Scientist: A phenylalanine sits on a loop at the edge of this site, beside a run of hydrophobic strands. The target is an AAA family ATPase from Bacillota, and its partner is an 82-residue minibinder.

Target sequence: MNRFSGKGLYILDEPEAALSPTRQLAMLSRIHELVQKDSQFIIATHSPIIMSYPNSTIYEINNGFNKVKYENTEHYQIMKGFMNNTEKMLNIIMGP

Starting binder: DDGSVLVVINGTEFADDGDDDWTVEISIVEDPDSNTIKIEVTAKYGDHTASIVGAIDPKKLSVSKIIRAIRKALISLDLFKQ

Predicted complex (target, then binder):
């Protein structure tokens, strides 16, 4: 019953859980529609897709409480590194 | 505290207001003097403004505790509006 809106304040806790990347993109599109109608979102997430929403503010809890840019998030950096260097990364993780 | 991050997205202002709405601003700042994280939730409805301030021990900080503190603050503000 936390209704601060017909336009909405949405507090979501890992809403991407169990969703395919395609479904997470659909969620991002829905978030955008609601933001254009003056809705606000506060989202706890592991998803680099959700974190990418333009003009969002991202906070990491990493040796304190840190405001970070998307490209500097651990999730982005790890995923980018893994995707760009998958075989090398797997060799390091799994060993010979 | 599971390695998630907190993403805050503020709405854009459009004149589609068939319903009366609160706007909510959330401020999270480190206070080095008290060694705490202060969370201020400010709700605005027309000309009315209400805010609640909470403090969290940084050693116990997690995204889930921030979410719970925000929800508690919103519930408290909603109760005062009825």
């Amino acid at each position: 019953m936390n209704r601060f809106s017909g336009k909405g304040l949405y507090i979501l806790d890992e809403p991407e859980a169990a969703l395919s990347p395609t479904r997470q993109l659909a969620m991002l599109s829905r978030i955008h529609e609601l933001v254009q109608k003056d809705s606000q979102f506060i989202i706890a997430t592991h998803s680099p897709i959700i974190m990418s929403y333009p003009n969002s503010t991202i906070y990491e809890i990493n040796n304190g409480f840190n405001k970070v840019k998307y490209e500097n998030t651990e999730h982005y950096q790890i995923m980018k590194g893994f995707m760009n260097n998958t075989e090398k990364m797997l060799n390091i993780i799994m060993g010979p | 505290d599971d390695g998630s991050v907190l993403v805050v997205i503020n709405g854009t202002e459009f004149a589609d207001d068939g319903d009366d709405d609160w706007t909510v601003e959330i401020s999270i700042v480190e206070d080095p003097d008290s060694n705490t994280i202060k969370i201020e939730v400010t709700a605005k409805y027309g000309d009315h403004t209400a805010s609640i301030v909470g403090a969290i021990d940084p050693k116990k900080l997690s995204v889930s505790k921030i979410i719970r503190a925000i929800r508690k603050a919103l519930i408290s503000l909603d109760l005062f509006k009825q």

How do they meet?

Colleague: The complexes are computer models, and every outcome is predicted from them rather than measured. The binder's first strand, Val5 to Ile9, hydrogen-bonds between two target strands, Phe41 to Thr45 and Thr57 to Tyr59. Its helix covers target Leu9, Ile11, Ile42 and Ala44 and reaches that phenylalanine, Phe65. Mutations are made in the best binder so far, the template.

Scientist: Binder Val24, in the second strand, and Leu74, in the helix, both rest against target Leu9. What consequence does V24Y+L74Y have for binding?

Colleague: Essentially none is predicted, so the template stays. Tyr24 keeps that contact and the backbone hydrogen bond to target Gln40, while Tyr74 reaches target Ile11 as well as Leu9. The patch seems to accommodate rings without rewarding them.

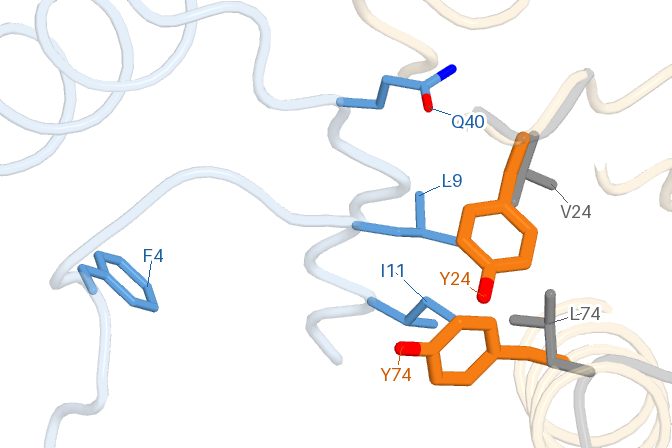
V24Y+L74Y near target Phe4, Leu9, Ile11 and Gln40, with old side chains gray, new ones orange and target residues blue. Each close-up shows one of several predicted models, with close polar atoms joined by dashes; the text follows the consensus of the predictions, so the two can differ.

Scientist: Ile75, in the binder's helix, has no consistent contact with the target. Is the I75G variant going to bind worse?

Colleague: No, about equally in the prediction, and it isn't kept. Glycine makes no lasting contact either, so this side chain appears dispensable in this template.

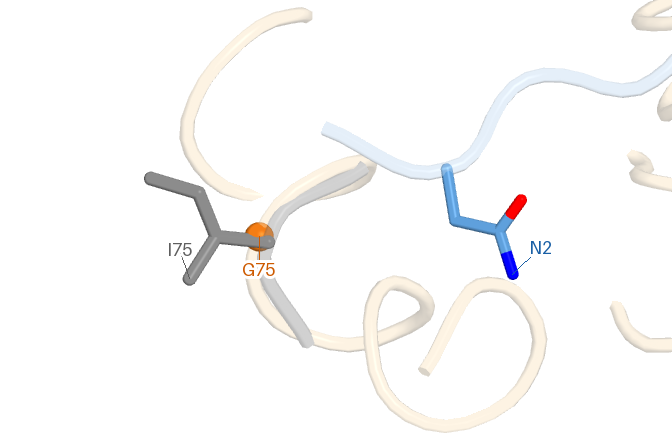
I75G with target Asn2.

Scientist: F14Y+L74I changes binder Phe14, a loop residue without a regular partner, and Leu74, which lies on target Leu9. Which binds more tightly, variant or template?

Colleague: Neither; the models look equivalent, and the template stands. Tyr14 grazes target Asp38, and Ile74 only brushes target Leu9 and Ile11. Position 74 seems tolerant of different bulky side chains.

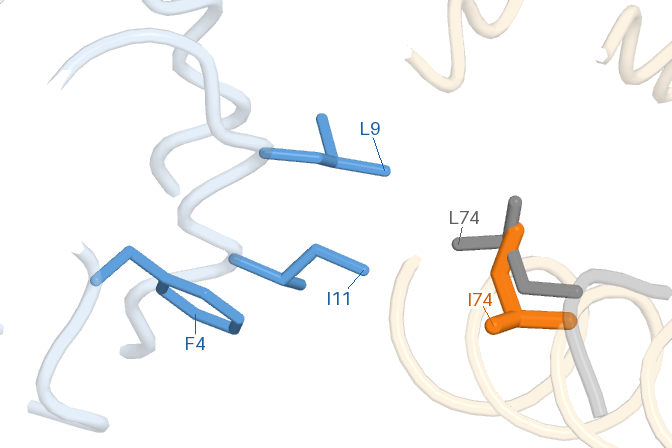
L74I with target Phe4, Leu9 and Ile11.

Scientist: Binder Ser4, just before the first strand, touches target His46. Leu6, within it, contacts target Ile42 and Tyr59 and pairs with the latter's backbone. Does S4F+L6I improve recognition?

Colleague: No, predicted recognition worsens, and the design is dropped. No reliable arrangement of the complex emerges, so there are no new contacts to read. A ring at 4 or branching near the backbone at 6 could crowd the strand, but the effects can't be separated.

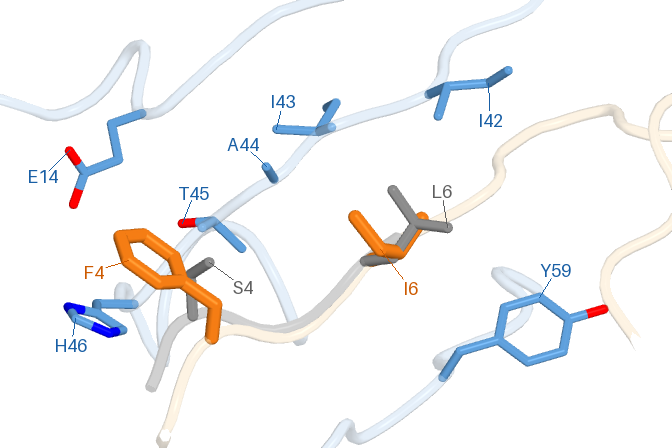
S4F+L6I with target Ile42, His46, Tyr59 and their neighbors.

Scientist: L6W+V63L changes that same leucine, along with Val63 in the binder's helix, which sits against target Ala44 and Ile61. Which direction does binding move?

Colleague: Downward, by prediction, so neither is kept. The binder's placement becomes uncertain. Both side chains grow, and may overfill the space where strand and helix meet the target.

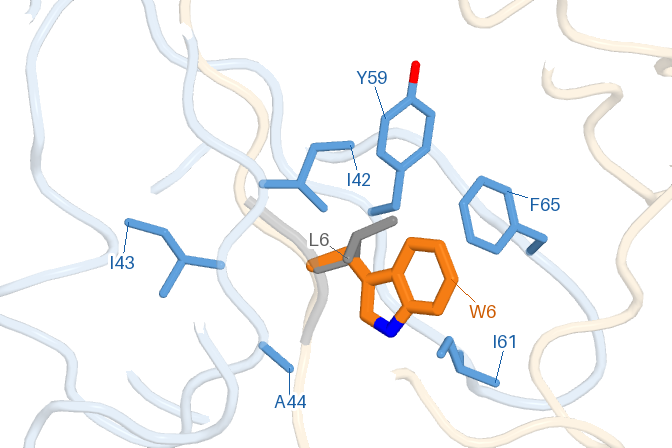
L6W with target Ile42, Ala44, Tyr59, Ile61 and Phe65.

Scientist: Arg71, in the binder's helix, lies against target Ile11 and hydrogen-bonds to its backbone. How would R71G change engagement?

Colleague: It is expected to weaken engagement, so arginine stays. The model finds no convincing way to seat the binder. Glycine removes a long side chain with a polar tip and tends to destabilize helices, and either could matter.

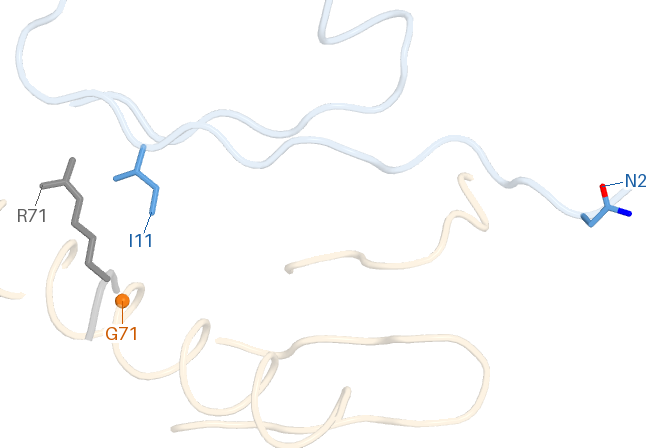
R71G with target Asn2 and Ile11.

Scientist: Binder Val5 pairs with the backbone of target Thr45 and nestles among Met51, Ile58 and Glu60. What follows from V5L+R71M, which also replaces the arginine on target Ile11?

Colleague: Predicted binding becomes weaker, and the template holds. The modeled complex is too uncertain to show why. Methionine offers length without arginine's hydrogen-bond donors, and leucine may be too large for valine's niche.

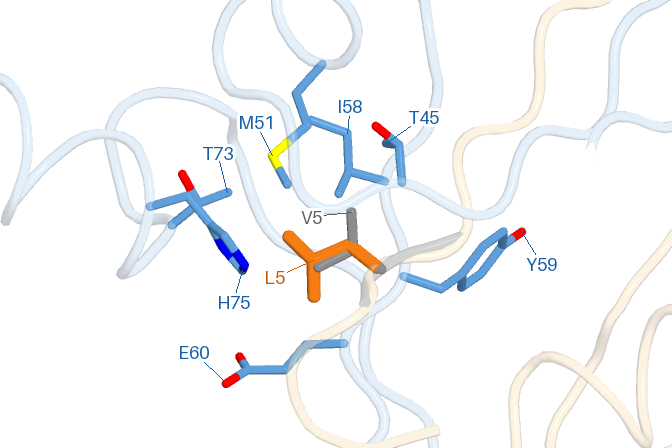
V5L with target Thr45, Met51, Ile58 and Glu60.

Scientist: Binder Ser4 touches target His46, while Gly11, in the loop after the first strand, skims target Asp38, Ser39 and Gln40. Will S4E+G11A bind worse?

Colleague: No, it is computed to bind about equally, and isn't adopted. Glu4 makes a backbone hydrogen bond with target Ile61, and Ala11 meets target Asp38. Losses may offset these gains, including binder Leu6's packing against target Tyr59 and binder Arg71's bond to target Ile11.

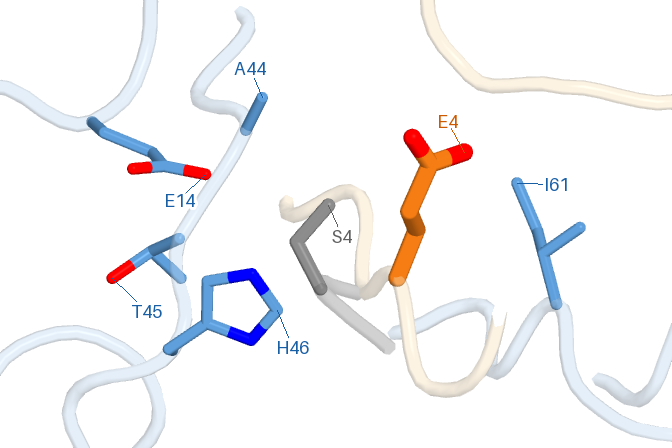
S4E with target Glu14, His46 and Ile61.

Scientist: G11P changes only that glycine, with its faint contacts along the target's Asp38 loop. Compared with the template, which binds more tightly?

Colleague: The variant does, according to the prediction, and it becomes the template. Pro11 settles against target Asp38 and Gln40. Its ring supplies a packing surface and restricts the backbone, which may steady the exit from the binder's first strand.

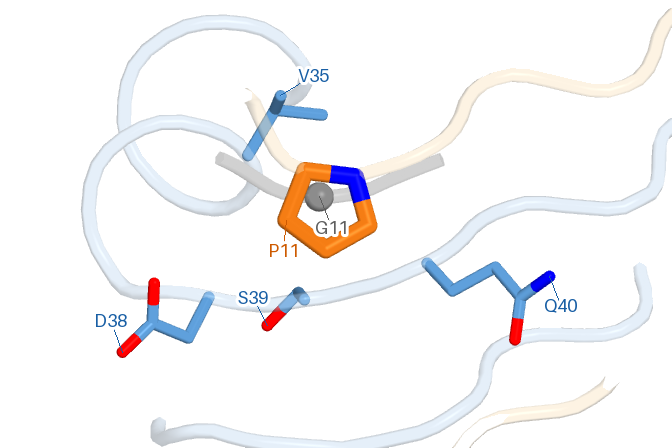
G11P with target Val35, Asp38, Ser39 and Gln40.

Scientist: In this template, binder Ser4 touches target His46 and has a backbone hydrogen bond to it. Asp21, in a binder loop, forms a salt bridge with target Lys7. Does S4G+D21I confer improved recognition?

Colleague: Yes, predicted recognition improves greatly, and both mutations carry forward. Gly4 pairs with the backbone of target Ile61, while Ile21 has no lasting contact. Binder Ile37 now meets target Gly64, binder Pro58 bonds to that glycine's backbone, and binder Asp2 is no longer near the like charge of target Glu14.

A more flexible chain may let the binder seat differently, but neither mutation can take sole credit. The Ile61 bond alone is probably insufficient, since Glu4 also makes it without an overall gain.

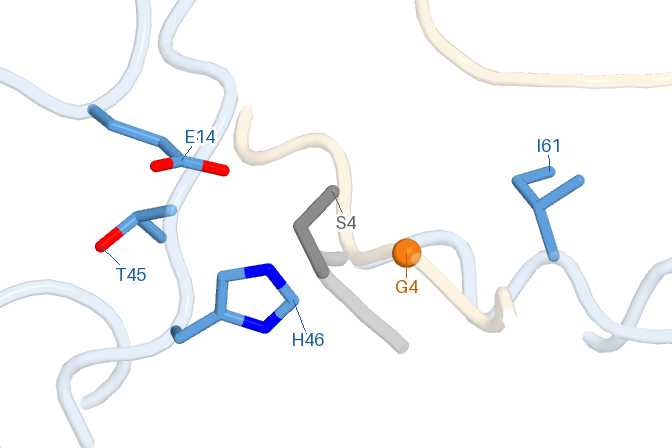
S4G with target Glu14, Thr45, His46 and Ile61.

Scientist: Binder Leu6 still contacts target Ile42 and Tyr59, and Glu13, in a binder loop, just reaches target Asp38. Which way does binding move with L6I+E13S?

Colleague: Sharply downward in the prediction, so both are discarded. Ile6 holds on to target Tyr59 but loses Ile42, as does binder Val24, while Ser13 still grazes target Asp38. Both designs containing L6I fall behind, suggesting that leucine's shape matters, though neither isolates it.

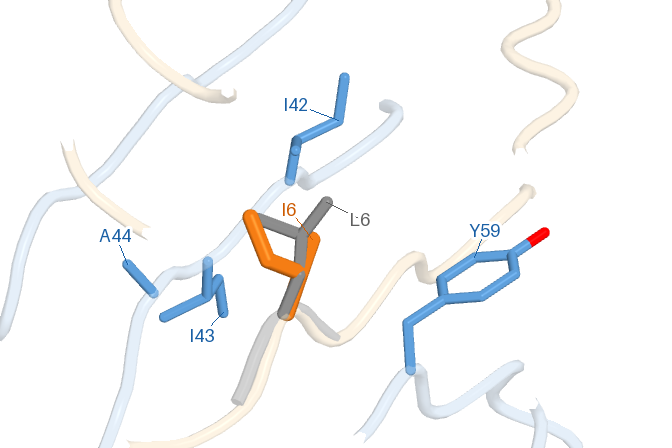
L6I with target Ile42, Ile43, Ala44 and Tyr59.

Scientist: Binder Gly3 brushes target His46, Ile61 and Asn62, and Pro58, in another binder loop, has its backbone bond to target Gly64. How would G3Y+P58Q change engagement?

Colleague: It weakens modeled engagement and isn't kept. Tyr3 gains packing and hydrogen-bonds to target Glu60 and His75, but Gln58 loses the Gly64 bond, and binder Ile37 loses its contact there too. Loosening at that target loop may outweigh what tyrosine adds.

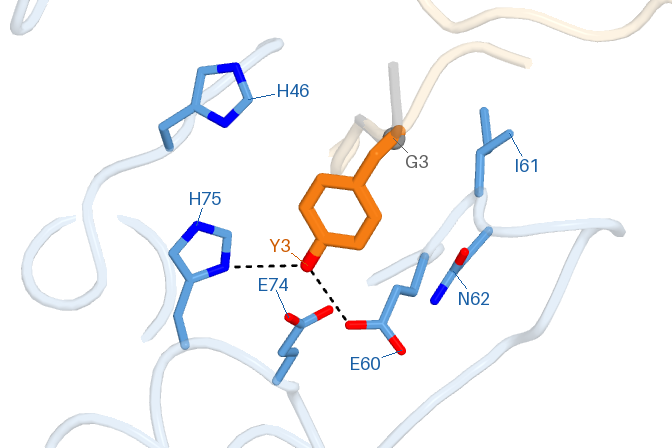
G3Y with target Glu60, Asn62, Glu74 and His75.

Scientist: Ile28, in the binder's second strand, lies against target Tyr59 and Phe65. What does I28P do to binding?

Colleague: Binding is predicted to become weaker, so isoleucine stays. Pro28 touches the same rings, but the backbone bonds from binder Gly4 and Pro58 to the target disappear. Proline lacks an amide hydrogen and fits strands poorly, so it probably distorts the supporting sheet.

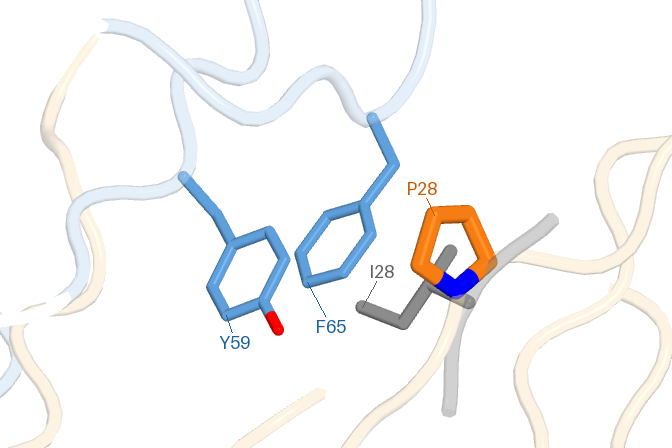
I28P with target Tyr59 and Phe65.

Scientist: Ala55, in the binder's fourth strand, has no regular target contact. Is A55I going to bind worse?

Colleague: Yes, far worse by prediction, and it is set aside. Ile55 doesn't engage the target either, yet binder Gly4 loses its bond to target Ile61, and binder Val24 and Ile28 come off target Ile42 and Tyr59, respectively. The effect looks indirect, perhaps from extra bulk disturbing the binder's own packing.

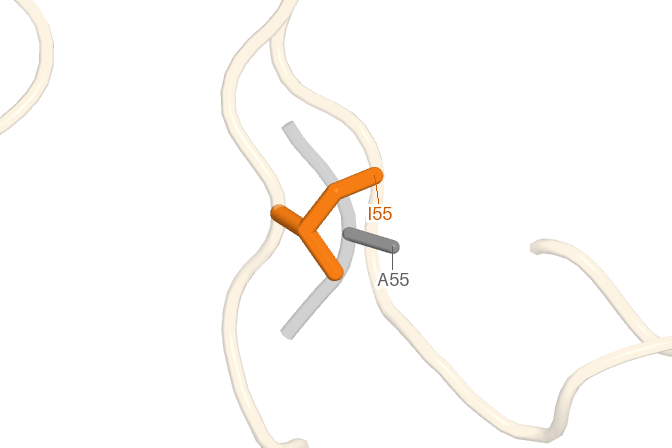
A55I, with the old binder laid onto the new pose and no target residue close enough to draw.

Scientist: Glu30, in the binder's second strand, leans on target Phe65. Which holds the target more tightly, E30Q or the template?

Colleague: The template, by a wide predicted margin, so it remains. Gln30 scarcely reaches Phe65, and binder Ile37 and Pro58 lose their hold on target Gly64. The side chains are similar in size, so the charge may help organize this corner, although the contacts don't fully explain so large a drop.

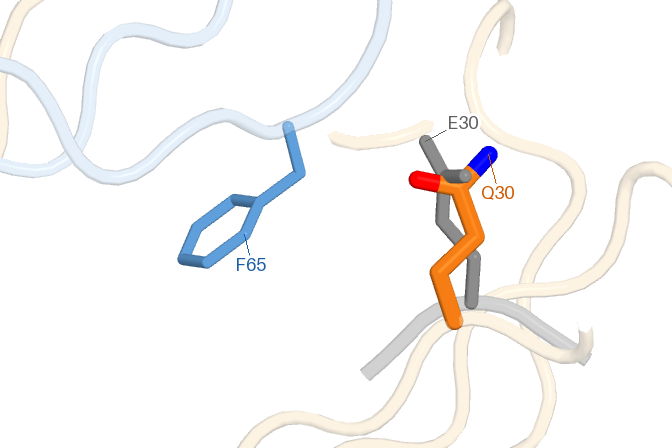
E30Q with target Phe65.

Scientist: P58L+I75D replaces the binder proline bonded to target Gly64 and the helix isoleucine that has no stable partner. Does recognition improve?

Colleague: No, computed recognition becomes much worse, and neither is retained. Leu58 has no persistent contact, and Asp75 only skims target Arg3 and Phe4. Losing proline may loosen the binder loop, and aspartate is a poor helix former, so both could contribute.

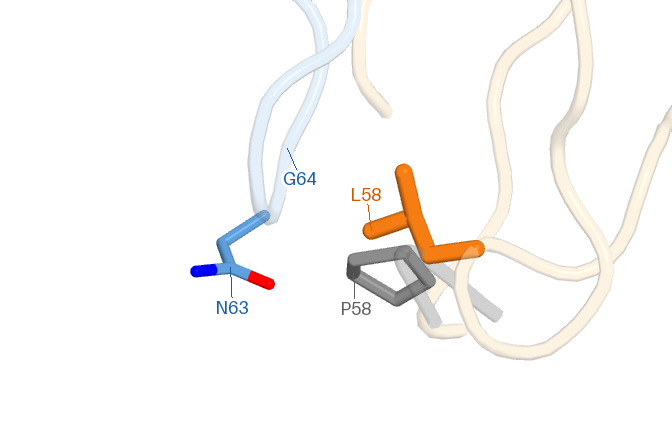
P58L with target Asn63 and Gly64.

Scientist: Binder Asn10, just past the first strand, hydrogen-bonds to target Gln40. Where does binding go with N10P+P58L, which again changes the partner of target Gly64?

Colleague: Downward in the models, leaving the template in place. Both hydrogen bonds vanish. Pro10 makes only glancing contact with target Val35, Ser39 and Asn55, and Leu58 with target Phe65. Each design replacing Pro58 suffers, which suggests its rigidity helps, but each carries another mutation too.

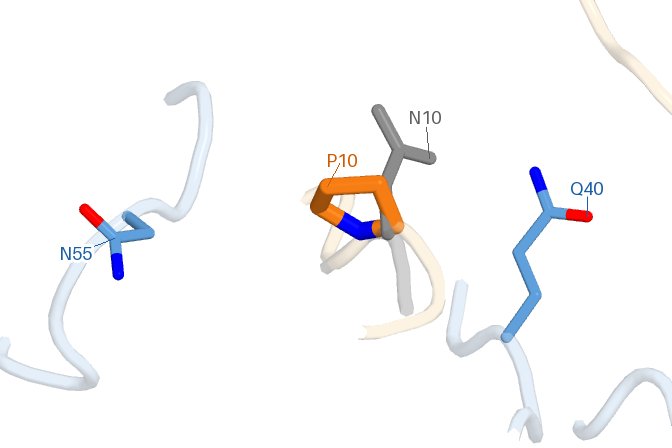
N10P with target Gln40 and Asn55.

Scientist: Binder Val8 pairs with the backbone of target Thr57 and touches Tyr59. Ile67, in the binder's helix, now only grazes target Ile11 and Ala44. How would V8F+I67F change engagement?

Colleague: It strengthens predicted engagement, and this becomes the template. Phe8 keeps valine's contacts and adds target Ile42, while Phe67 spreads over target Ile11, Leu12, Asp13 and Ala44. Binder Gly4 trades its bond with target Ile61 for one with His46. The rings probably fill spare room over the target's strands, though their separate contributions are unknown.

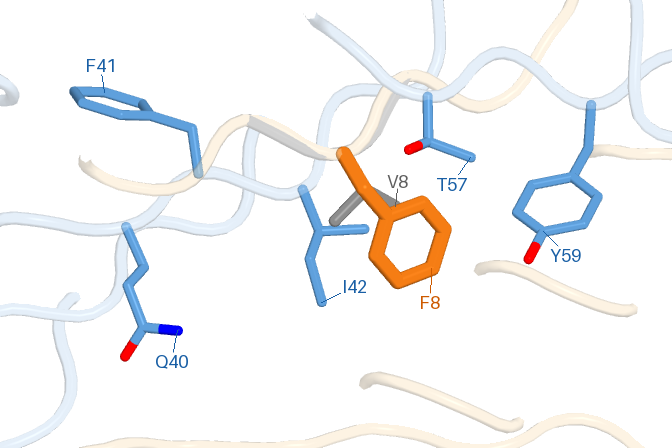
V8F with target Ile42, Thr57 and Tyr59.

Scientist: Which design comes out best overall?

Colleague: The one carrying S4G+V8F+G11P+D21I+I67F. It is predicted to bind far better than the starting binder, with a confidently modeled interface.

Final binder: DDGGVLVFINPTEFADDGDDIWTVEISIVEDPDSNTIKIEVTAKYGDHTASIVGAIDPKKLSVSKIFRAIRKALISLDLFKQ

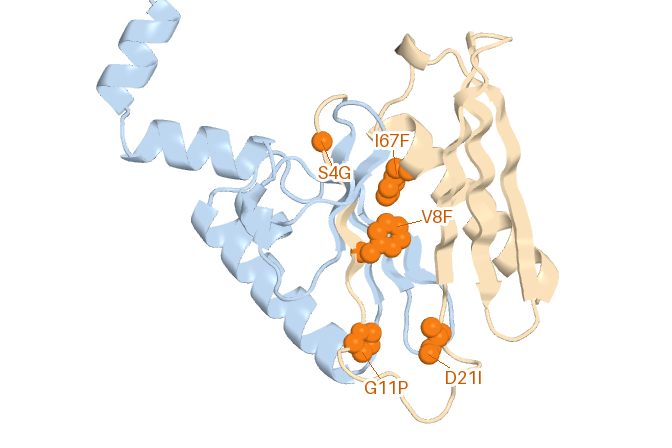
The whole final complex, with the target pale blue, the binder pale orange and side chains that differ from the start as orange spheres.

Scientist: So what does this target want from a binder?

Colleague: The predictions favor a hydrophobic strand, Val5 to Ile9, whose backbone pairs with target strands on both sides. They favor leucine at binder position 6, and phenylalanines together at 8 and 67 to cover the surface around target Ile42 and Ile11. Binder Arg71 suits the edge, where it ends up lying on target Ile11 and hydrogen-bonding to Asn2, while binder Ile26, Ile28 and Ile66 give target Phe65 a nonpolar bed.

In the binder's loops, the models prefer proline at 11, glycine at 4 together with isoleucine at 21, and probably proline at 58. Positions 24 and 74 tolerate other bulky residues without benefit. The predictions argue against proline at 28, bulk at 55, neutralizing Glu30 or stripping Arg71. They also caution against adding contacts at the expense of the binder's shape, since even a residue away from the target can cost much of the expected binding.